Biochemist: A helical glutamate on this target, an AlpA family transcriptional regulator from the Rhizobium/Agrobacterium group, draws a cluster of hydrogen bonds from our nanobody. Numbering is sequential along each chain, not an antibody scheme.

Target: MHKFDNPNALLTLEEVAEYVGCARSTVYRLVAEGELPRFFKIGKINFMRVATLRTFIEKREQSALAA

Starting binder: QVQLVESGGGLVQAGDSLRLSCAASGRTGFTLFDGWFRQALGKEREFVAVIMGVSGRTYYTDSVKGRFTISRDNAKNTVYLQMNSLKPEDTAVYYCARNTSLGPVSVRREGDYDYWGQGTQVTVSS

Predicted structure:
């Protein structure tokens, strides 16, 4: 998808949830547990950079290889 | 829902090469990793190779390292297994599999893959 090719693009909470295939409440829980990066706000809307999400996913990949 | 279909299997002689394809269709969302497993007659299914969805890193079981290469063509949503210098011991049904989960998983554990193809037979005669 073109948005995920741009490391500086911003993802809404809904977009993060759709991308990783889980409920919005699961995204909130993972952030609260430190298992996902924190969102930042512009106005009242939460955003995450694509680069931030990709780095998180790469750490999960490394964990799957080590296990 | 993702559907995986393997192709490219067949009967070859020792020393030959063969390329397997795993085409993904349907609702193709996030992929953490794709892998190949194989099951020889009377044996348990074993890990062969994996390619990571984001980083593109690859890893192989020892018996195929240097002979097999896993790759991905994102435009075709297809994963390949190039098998060179085939040996009779490589005879098996080859399965592709995909993990789409972010939970704690291992690339080597077949139970951690969400989707499986039907398998394609590879037979290597001496």
């Amino acid at each position: 998808m073109h948005k995920f090719d741009n490391p500086n693009a911003l993802l809404t909470l809904e977009e993060v949830a759709e991308y990783v295939g889980c409920a919005r409440s699961t995204v909130y829980r993972l952030v609260a547990e430190g298992e996902l990066p924190r969102f930042f706000k512009i106005g009242k809307i939460n955003f995450m950079r694509v680069a931030t999400l990709r780095t998180f996913i790469e750490k999960r990949e490394q964990s799957a290889l080590a296990a | 829902q993702v559907q995986l279909v393997e192709s490219g299997g067949g009967l070859v002689q020792a020393g030959d090469s063969l390329r397997l394809s795993c085409a993904a269709s349907g609702r193709t969302g996030f992929t953490l990793f794709d892998g190949w497993f194989r099951q020889a007659l009377g044996k348990e299914r074993e890990f062969v190779a994996v390619i990571m969805g984001v980083s593109g890193r690859t890893y192989y079981t020892d018996s195929v390292k240097g002979r097999f290469t896993i790759s991905r063509d994102n435009a075709k949503n297809t994963v390949y297994l190039q098998m060179n210098s085939l040996k009779p011991e490589d005879t098996a049904v080859y399965y592709c599999a995909r993990n789409t989960s972010l939970g704690p998983v291992s690339v080597r554990r077949e139970g951690d893959y969400d989707y499986w193809g039907q398998g394609t037979q590879v037979t290597v005669s001496s």

Structural biologist: That glutamate is E61, held by binder CDR2, while CDR1 covers a nonpolar patch and CDR3 follows the target's C-terminal end. These structures and outcomes are all model predictions, so experiments might disagree.

Biochemist: Take V to T at position 54 and R to I at 57, in CDR2. The valine touches target R54, I57 and E58; the arginine grazes Q62 and L65. What happens to engagement?

Structural biologist: Stronger engagement is predicted, making this the working design. Threonine keeps the backbone bond to target E61, isoleucine still only grazes, and binder R108 gains a bond to target A67's backbone. The contacts don't single out either mutation.

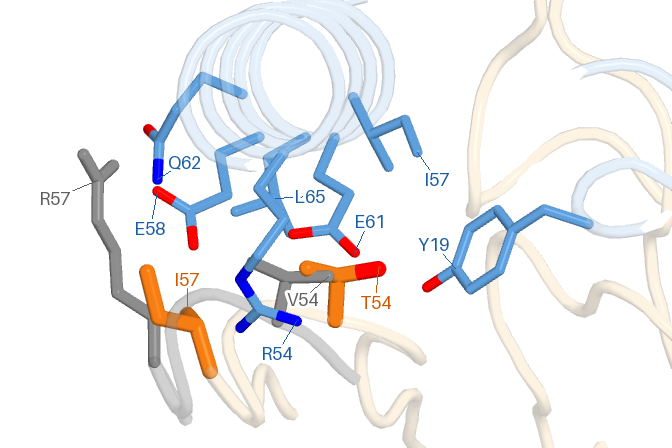
V to T at 54 and R to I at 57 near target E61 and L65, with old side chains gray, new ones orange and target residues blue. Each close-up shows one of several predicted models, with close polar atoms joined by dashes; some don't hold up in repeat predictions, and the text doesn't count them.

Biochemist: Do G to H at position 53, L to Q at 102 and D to S at 114 weaken the interaction? The glycine's backbone bonds to target E61, the leucine touches L36, and the aspartate has no lasting contact.

Structural biologist: No, the modelled interaction tightens, and all three carry forward. The histidine only brushes E61 and the serine stays free. Glutamine meets target L30 and E35, perhaps suiting that partly polar edge, while binder F30 gains target L30 and L36.

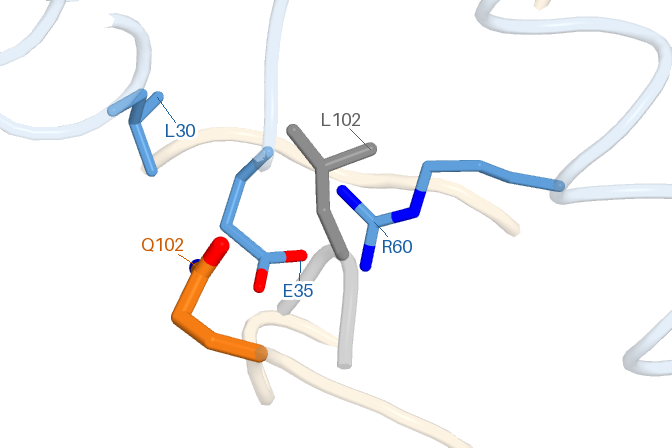
L to Q at 102 near target L30, E35 and R60, with the old binder laid onto the new pose.

Biochemist: Would T to F at position 54 and Q to L at 102 compromise the hold? Threonine now touches target R54 and I57; glutamine, L30 and E35.

Structural biologist: Yes, the predicted hold loosens. Phenylalanine reaches target Y19 and V20, but leucine leaves L30, and binder F30 and Y59 lose contacts. The added bulk may unsettle the fit.

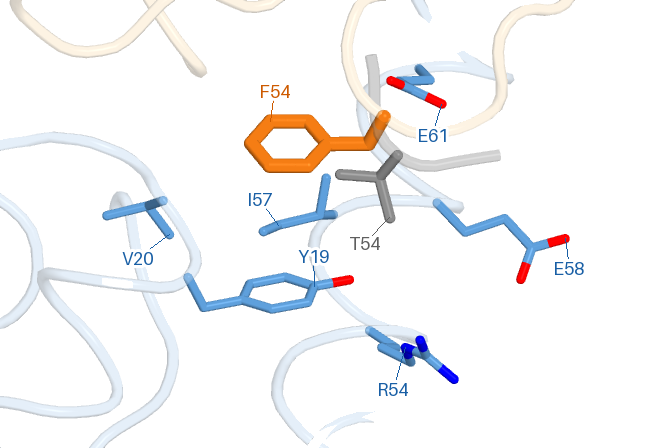
T to F at 54 among target Y19, V20, I57 and E61.

Biochemist: Do I to K at position 57 and V to D at 107 reduce affinity? Both original residues touch target L65; the valine also meets A64, including backbone to backbone.

Structural biologist: Yes, predicted affinity falls sharply, with no reliable binding pose. Putting charges against those nonpolar side chains is probably costly.

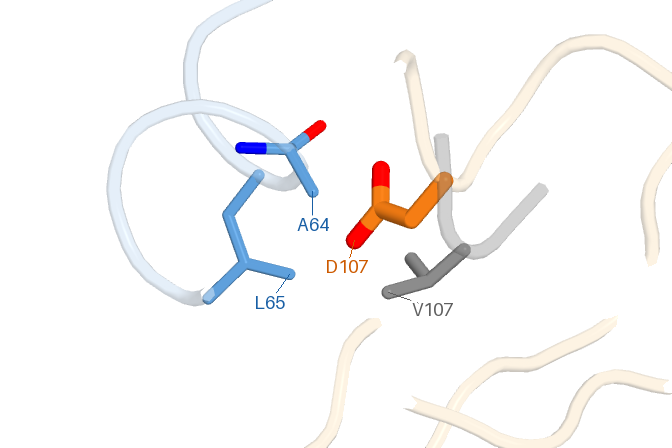
V to D at 107 beside target A64 and L65.

Biochemist: What follows from L to I at position 32 and T to P at 54? Leucine rests against target R60, and threonine's backbone bonds to E61.

Structural biologist: Much weaker engagement is expected, and the placement becomes uncertain. Proline has no backbone NH to offer E61, a plausible cause, though isoleucine may contribute.

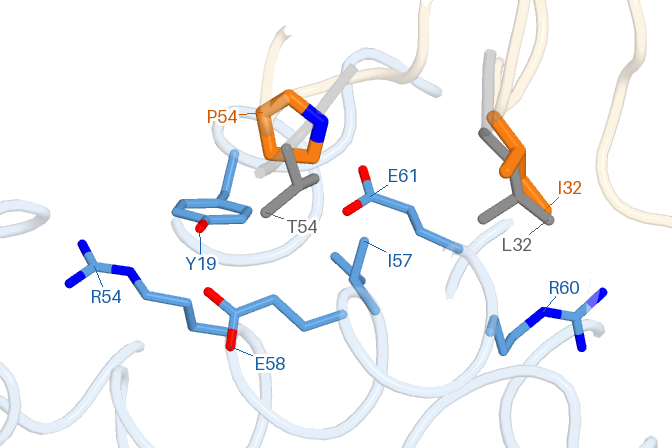
T to P at 54 and L to I at 32 near target R60 and E61.

Biochemist: Do M to K at position 52, T to I at 54 and S to H at 55 weaken the interaction? All three originals contact target E61; methionine also covers L65, and serine E58.

Structural biologist: Yes, greatly in the model, which finds no convincing arrangement. Losing serine's hydroxyl or crowding the loop could explain it.

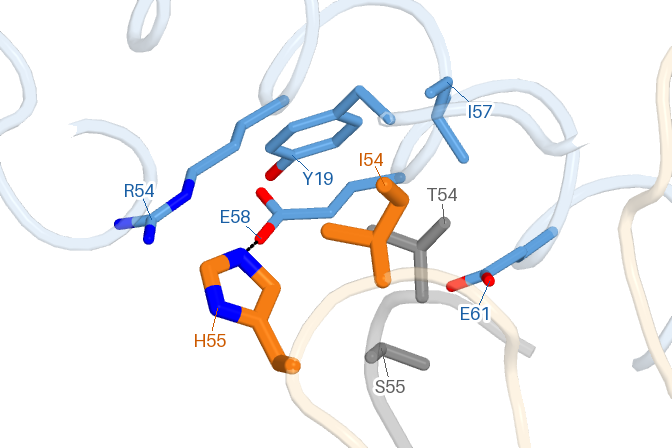
T to I at 54 and S to H at 55 near target E58 and E61.

Biochemist: Would H to G at position 53 and T to V at 54 compromise the hold? Histidine skims target E61, which threonine's backbone binds.

Structural biologist: Yes, the prediction is a far poorer hold. Both new residues bond to E61 through their backbones, but valine leaves target R54, binder F30 leaves target L36, and binder S55 leaves target E58. Neighbouring packing may matter more than an extra bond.

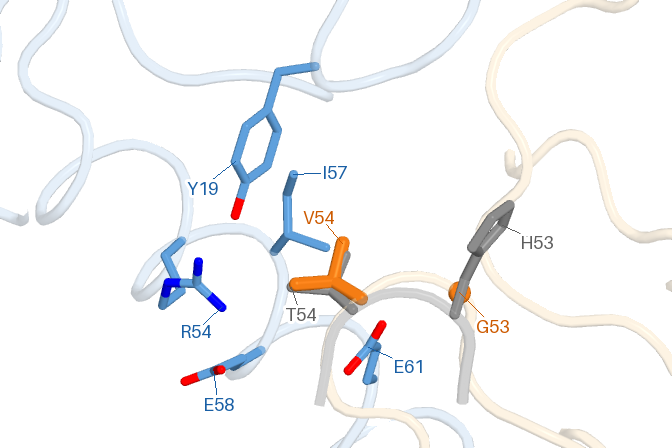
H to G at 53 and T to V at 54 near target R54 and E61.

Biochemist: Do F to L at position 30 and S to D at 55 reduce affinity? The ring covers target V20, L30, L36 and I57; serine hydrogen-bonds to E61.

Structural biologist: Yes, computed affinity drops steeply. Leucine retains only target V20 and I57, and aspartate puts negative charge beside E61. Poorer coverage and repulsion could both matter.

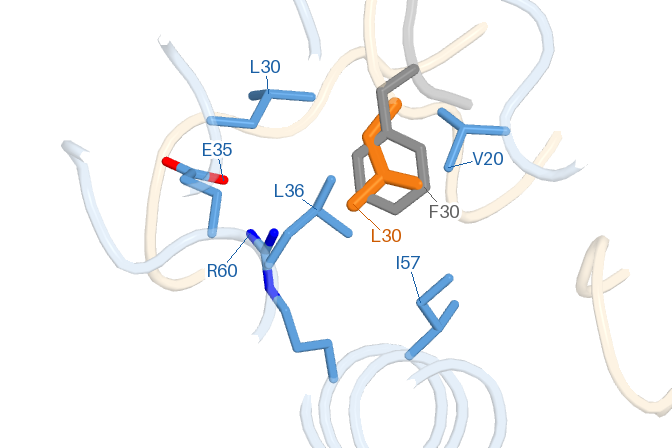
F to L at 30 among target V20, L30, L36 and I57.

Biochemist: And engagement with F to W at position 30, on that same patch, plus S to N at 55, at target E61?

Structural biologist: Probably far weaker, and no trustworthy pose emerges. Tryptophan may overfill the patch, or asparagine may not reproduce serine's bonding geometry.

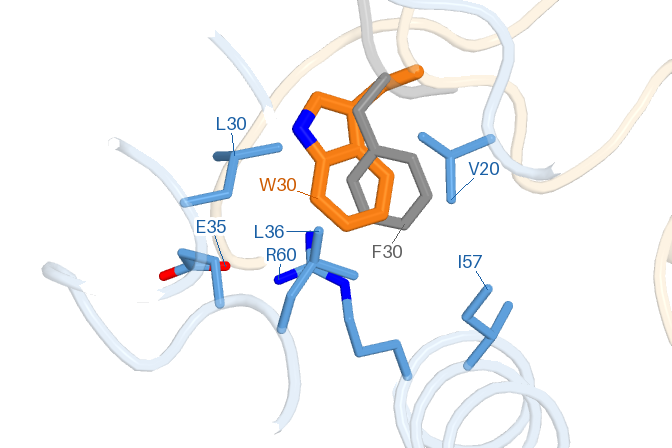
F to W at 30 among target V20, L30, L36 and I57.

Biochemist: Do T to R at position 54, S to P at 55 and S to D at 106 weaken the interaction? The first two bond to target E61, the third to A67's backbone.

Structural biologist: Yes, severely, the model suggests, leaving the docking unresolved. Proline removes both hydroxyl and backbone NH, and the new arginine could repel target R54.

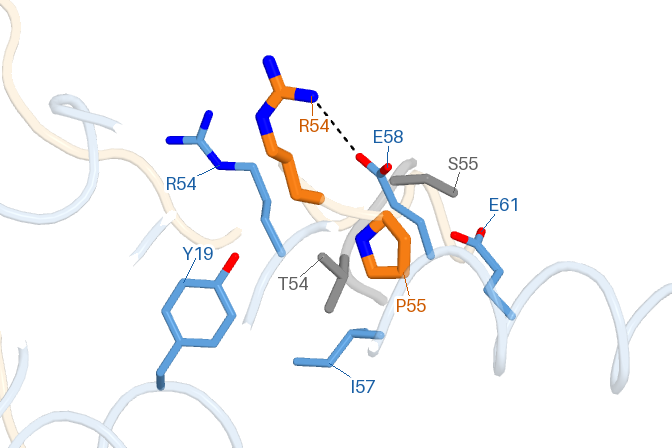
T to R at 54 and S to P at 55 near target R54, E58 and E61.

Biochemist: Would T to F at position 28, M to R at 52 and R to V at 108 compromise the hold? Threonine has no stable partner, methionine lies against target E61 and L65, and arginine bonds to the L65 and A67 backbones.

Structural biologist: Yes, heavily in the prediction, with no dependable pose. Valine's side chain cannot hydrogen-bond, and a charge at 52 may suit L65 poorly despite the nearby glutamate.

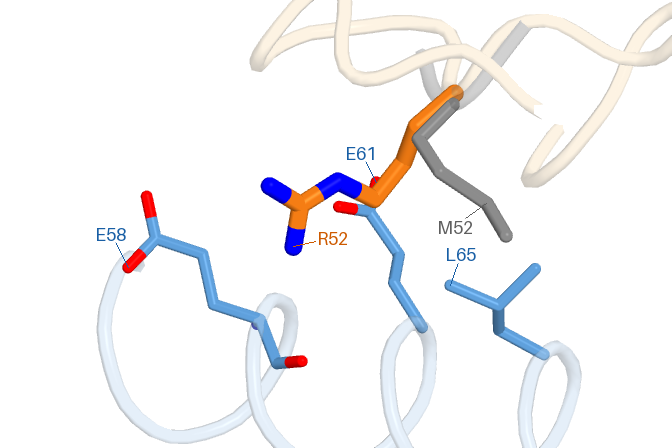
M to R at 52 near target E58, E61 and L65, with the mutant laid onto the earlier pose.

Biochemist: Do T to N at position 54 and Y to A at 59 reduce affinity? Threonine touches target R54, I57 and E61; tyrosine covers L65.

Structural biologist: Yes, predicted affinity decreases. Asparagine keeps the E61 bond but leaves target R54, and alanine scarcely reaches L65. Reduced packing is the likely cost.

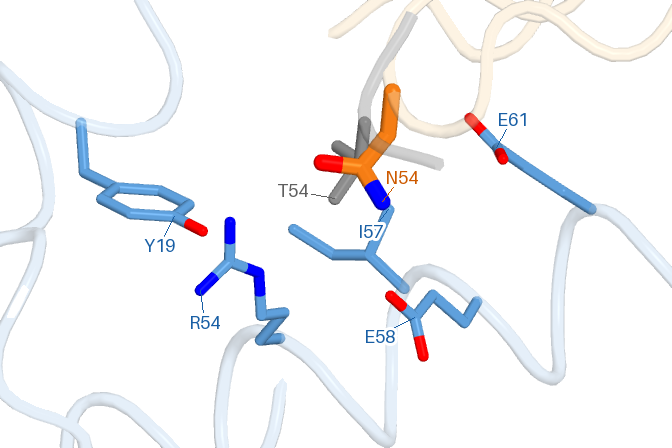
T to N at 54 near target R54, I57 and E61.

Biochemist: What do G to H at position 29 and P to R at 104 do to engagement? Glycine grazes target G21 and C22; proline has no persistent contact.

Structural biologist: Stronger engagement is expected, and this mutant becomes the working design. Neither new residue adds a firm contact, but binder T28 now bonds to target G21's backbone. The effect may be indirect, through loop shape.

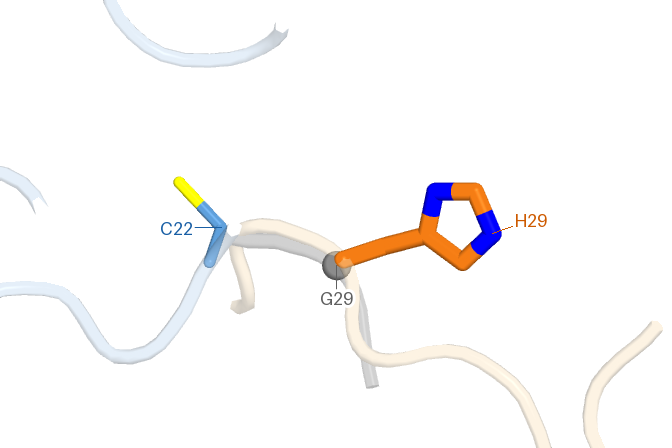
G to H at 29 beside target C22.

Biochemist: Do T to S at position 28, L to R at 32 and I to L at 57 weaken the interaction? The originals meet target G21, R60 and L65, respectively.

Structural biologist: Yes, the modelled interaction is much weaker. Serine loses the G21 bond, leucine slips off L65, and arginine sits near target R60, where like charges probably repel.

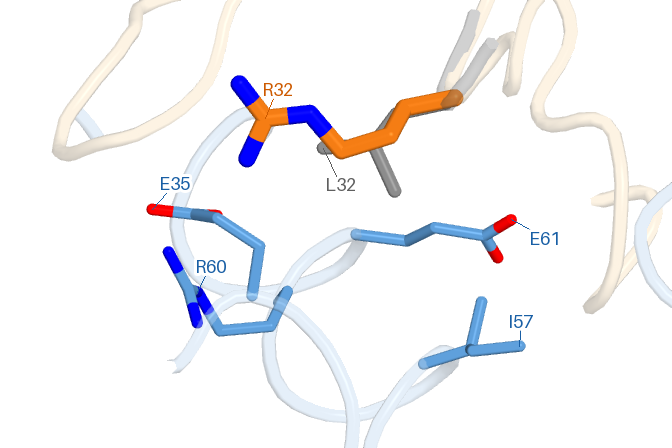
L to R at 32 near target E35, R60 and E61.

Biochemist: Would T to V at position 54 and I to R at 57 compromise the hold? Threonine meets target R54, I57 and E61; isoleucine, L65.

Structural biologist: Yes, a looser hold is predicted. Both keep the same partners, so contacts don't explain it, but this reversal agrees with the first mutant in favoring the threonine and isoleucine pair.

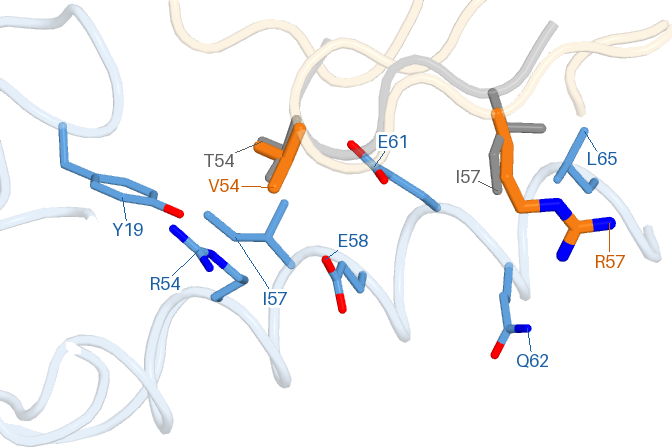
T to V at 54 and I to R at 57 near target E61 and L65.

Biochemist: Do F to L at position 30 and S to T at 101 reduce affinity? Phenylalanine fills the nonpolar patch; serine just brushes target R60.

Structural biologist: Yes, computed affinity falls a long way. Leucine loses target I57 this time, and the new threonine has no lasting partner. Again leucine seems too small to span the patch, though neither mutant changes it alone.

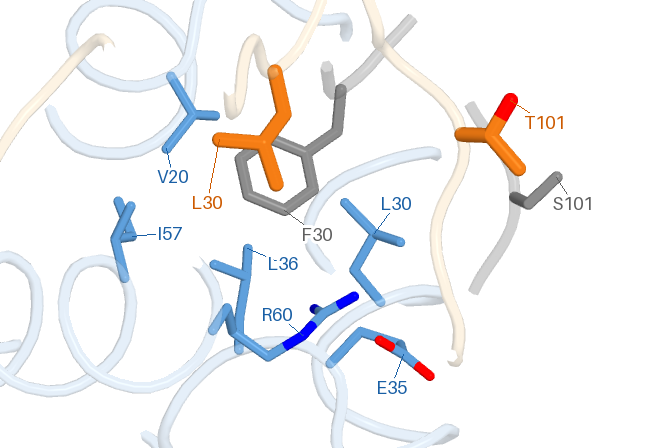
F to L at 30 and S to T at 101 near target L36, I57 and R60.

Biochemist: Which design is best overall?

Structural biologist: The working design carrying H29, H53, T54, I57, Q102, R104 and S114. Its predicted binding is far better than the start's, with a confidently modelled interface.

Final binder: QVQLVESGGGLVQAGDSLRLSCAASGRTHFTLFDGWFRQALGKEREFVAVIMHTSGITYYTDSVKGRFTISRDNAKNTVYLQMNSLKPEDTAVYYCARNTSQGRVSVRREGDYSYWGQGTQVTVSS

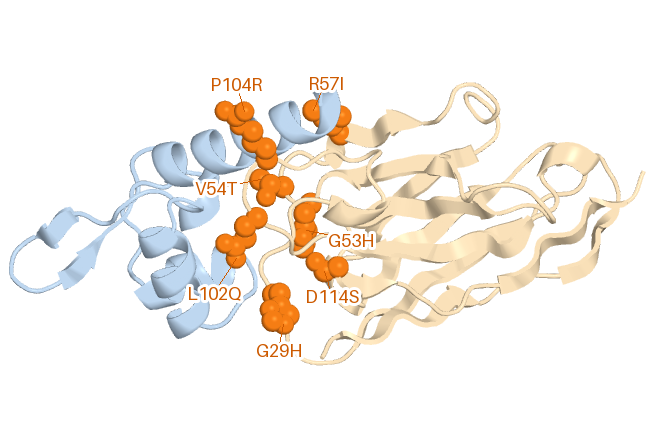
The final complex, with the target pale blue, the binder pale orange and side chains differing from the start as orange spheres.

Biochemist: So what does this target want?

Structural biologist: The predictions favor small hydroxyl residues, binder T54 and S55, with backbones free to bond to target E61. They favor phenylalanine at 30 across target V20, L30, L36 and I57, and uncharged L32 against target R60. Binder M52, I57, Y59 and V107 give target L65 nonpolar cover. At the edges, polar T28, Q102, S106 and R108 meet target G21, E35 and the C-terminal backbone.

Because mutations come in groups, individual roles remain inferences. With that caveat, the predictions argue against proline or bulk at 54 and 55, resizing the ring at 30, like charges beside target E61 or R60, and charged replacements at 52, 57 or 107.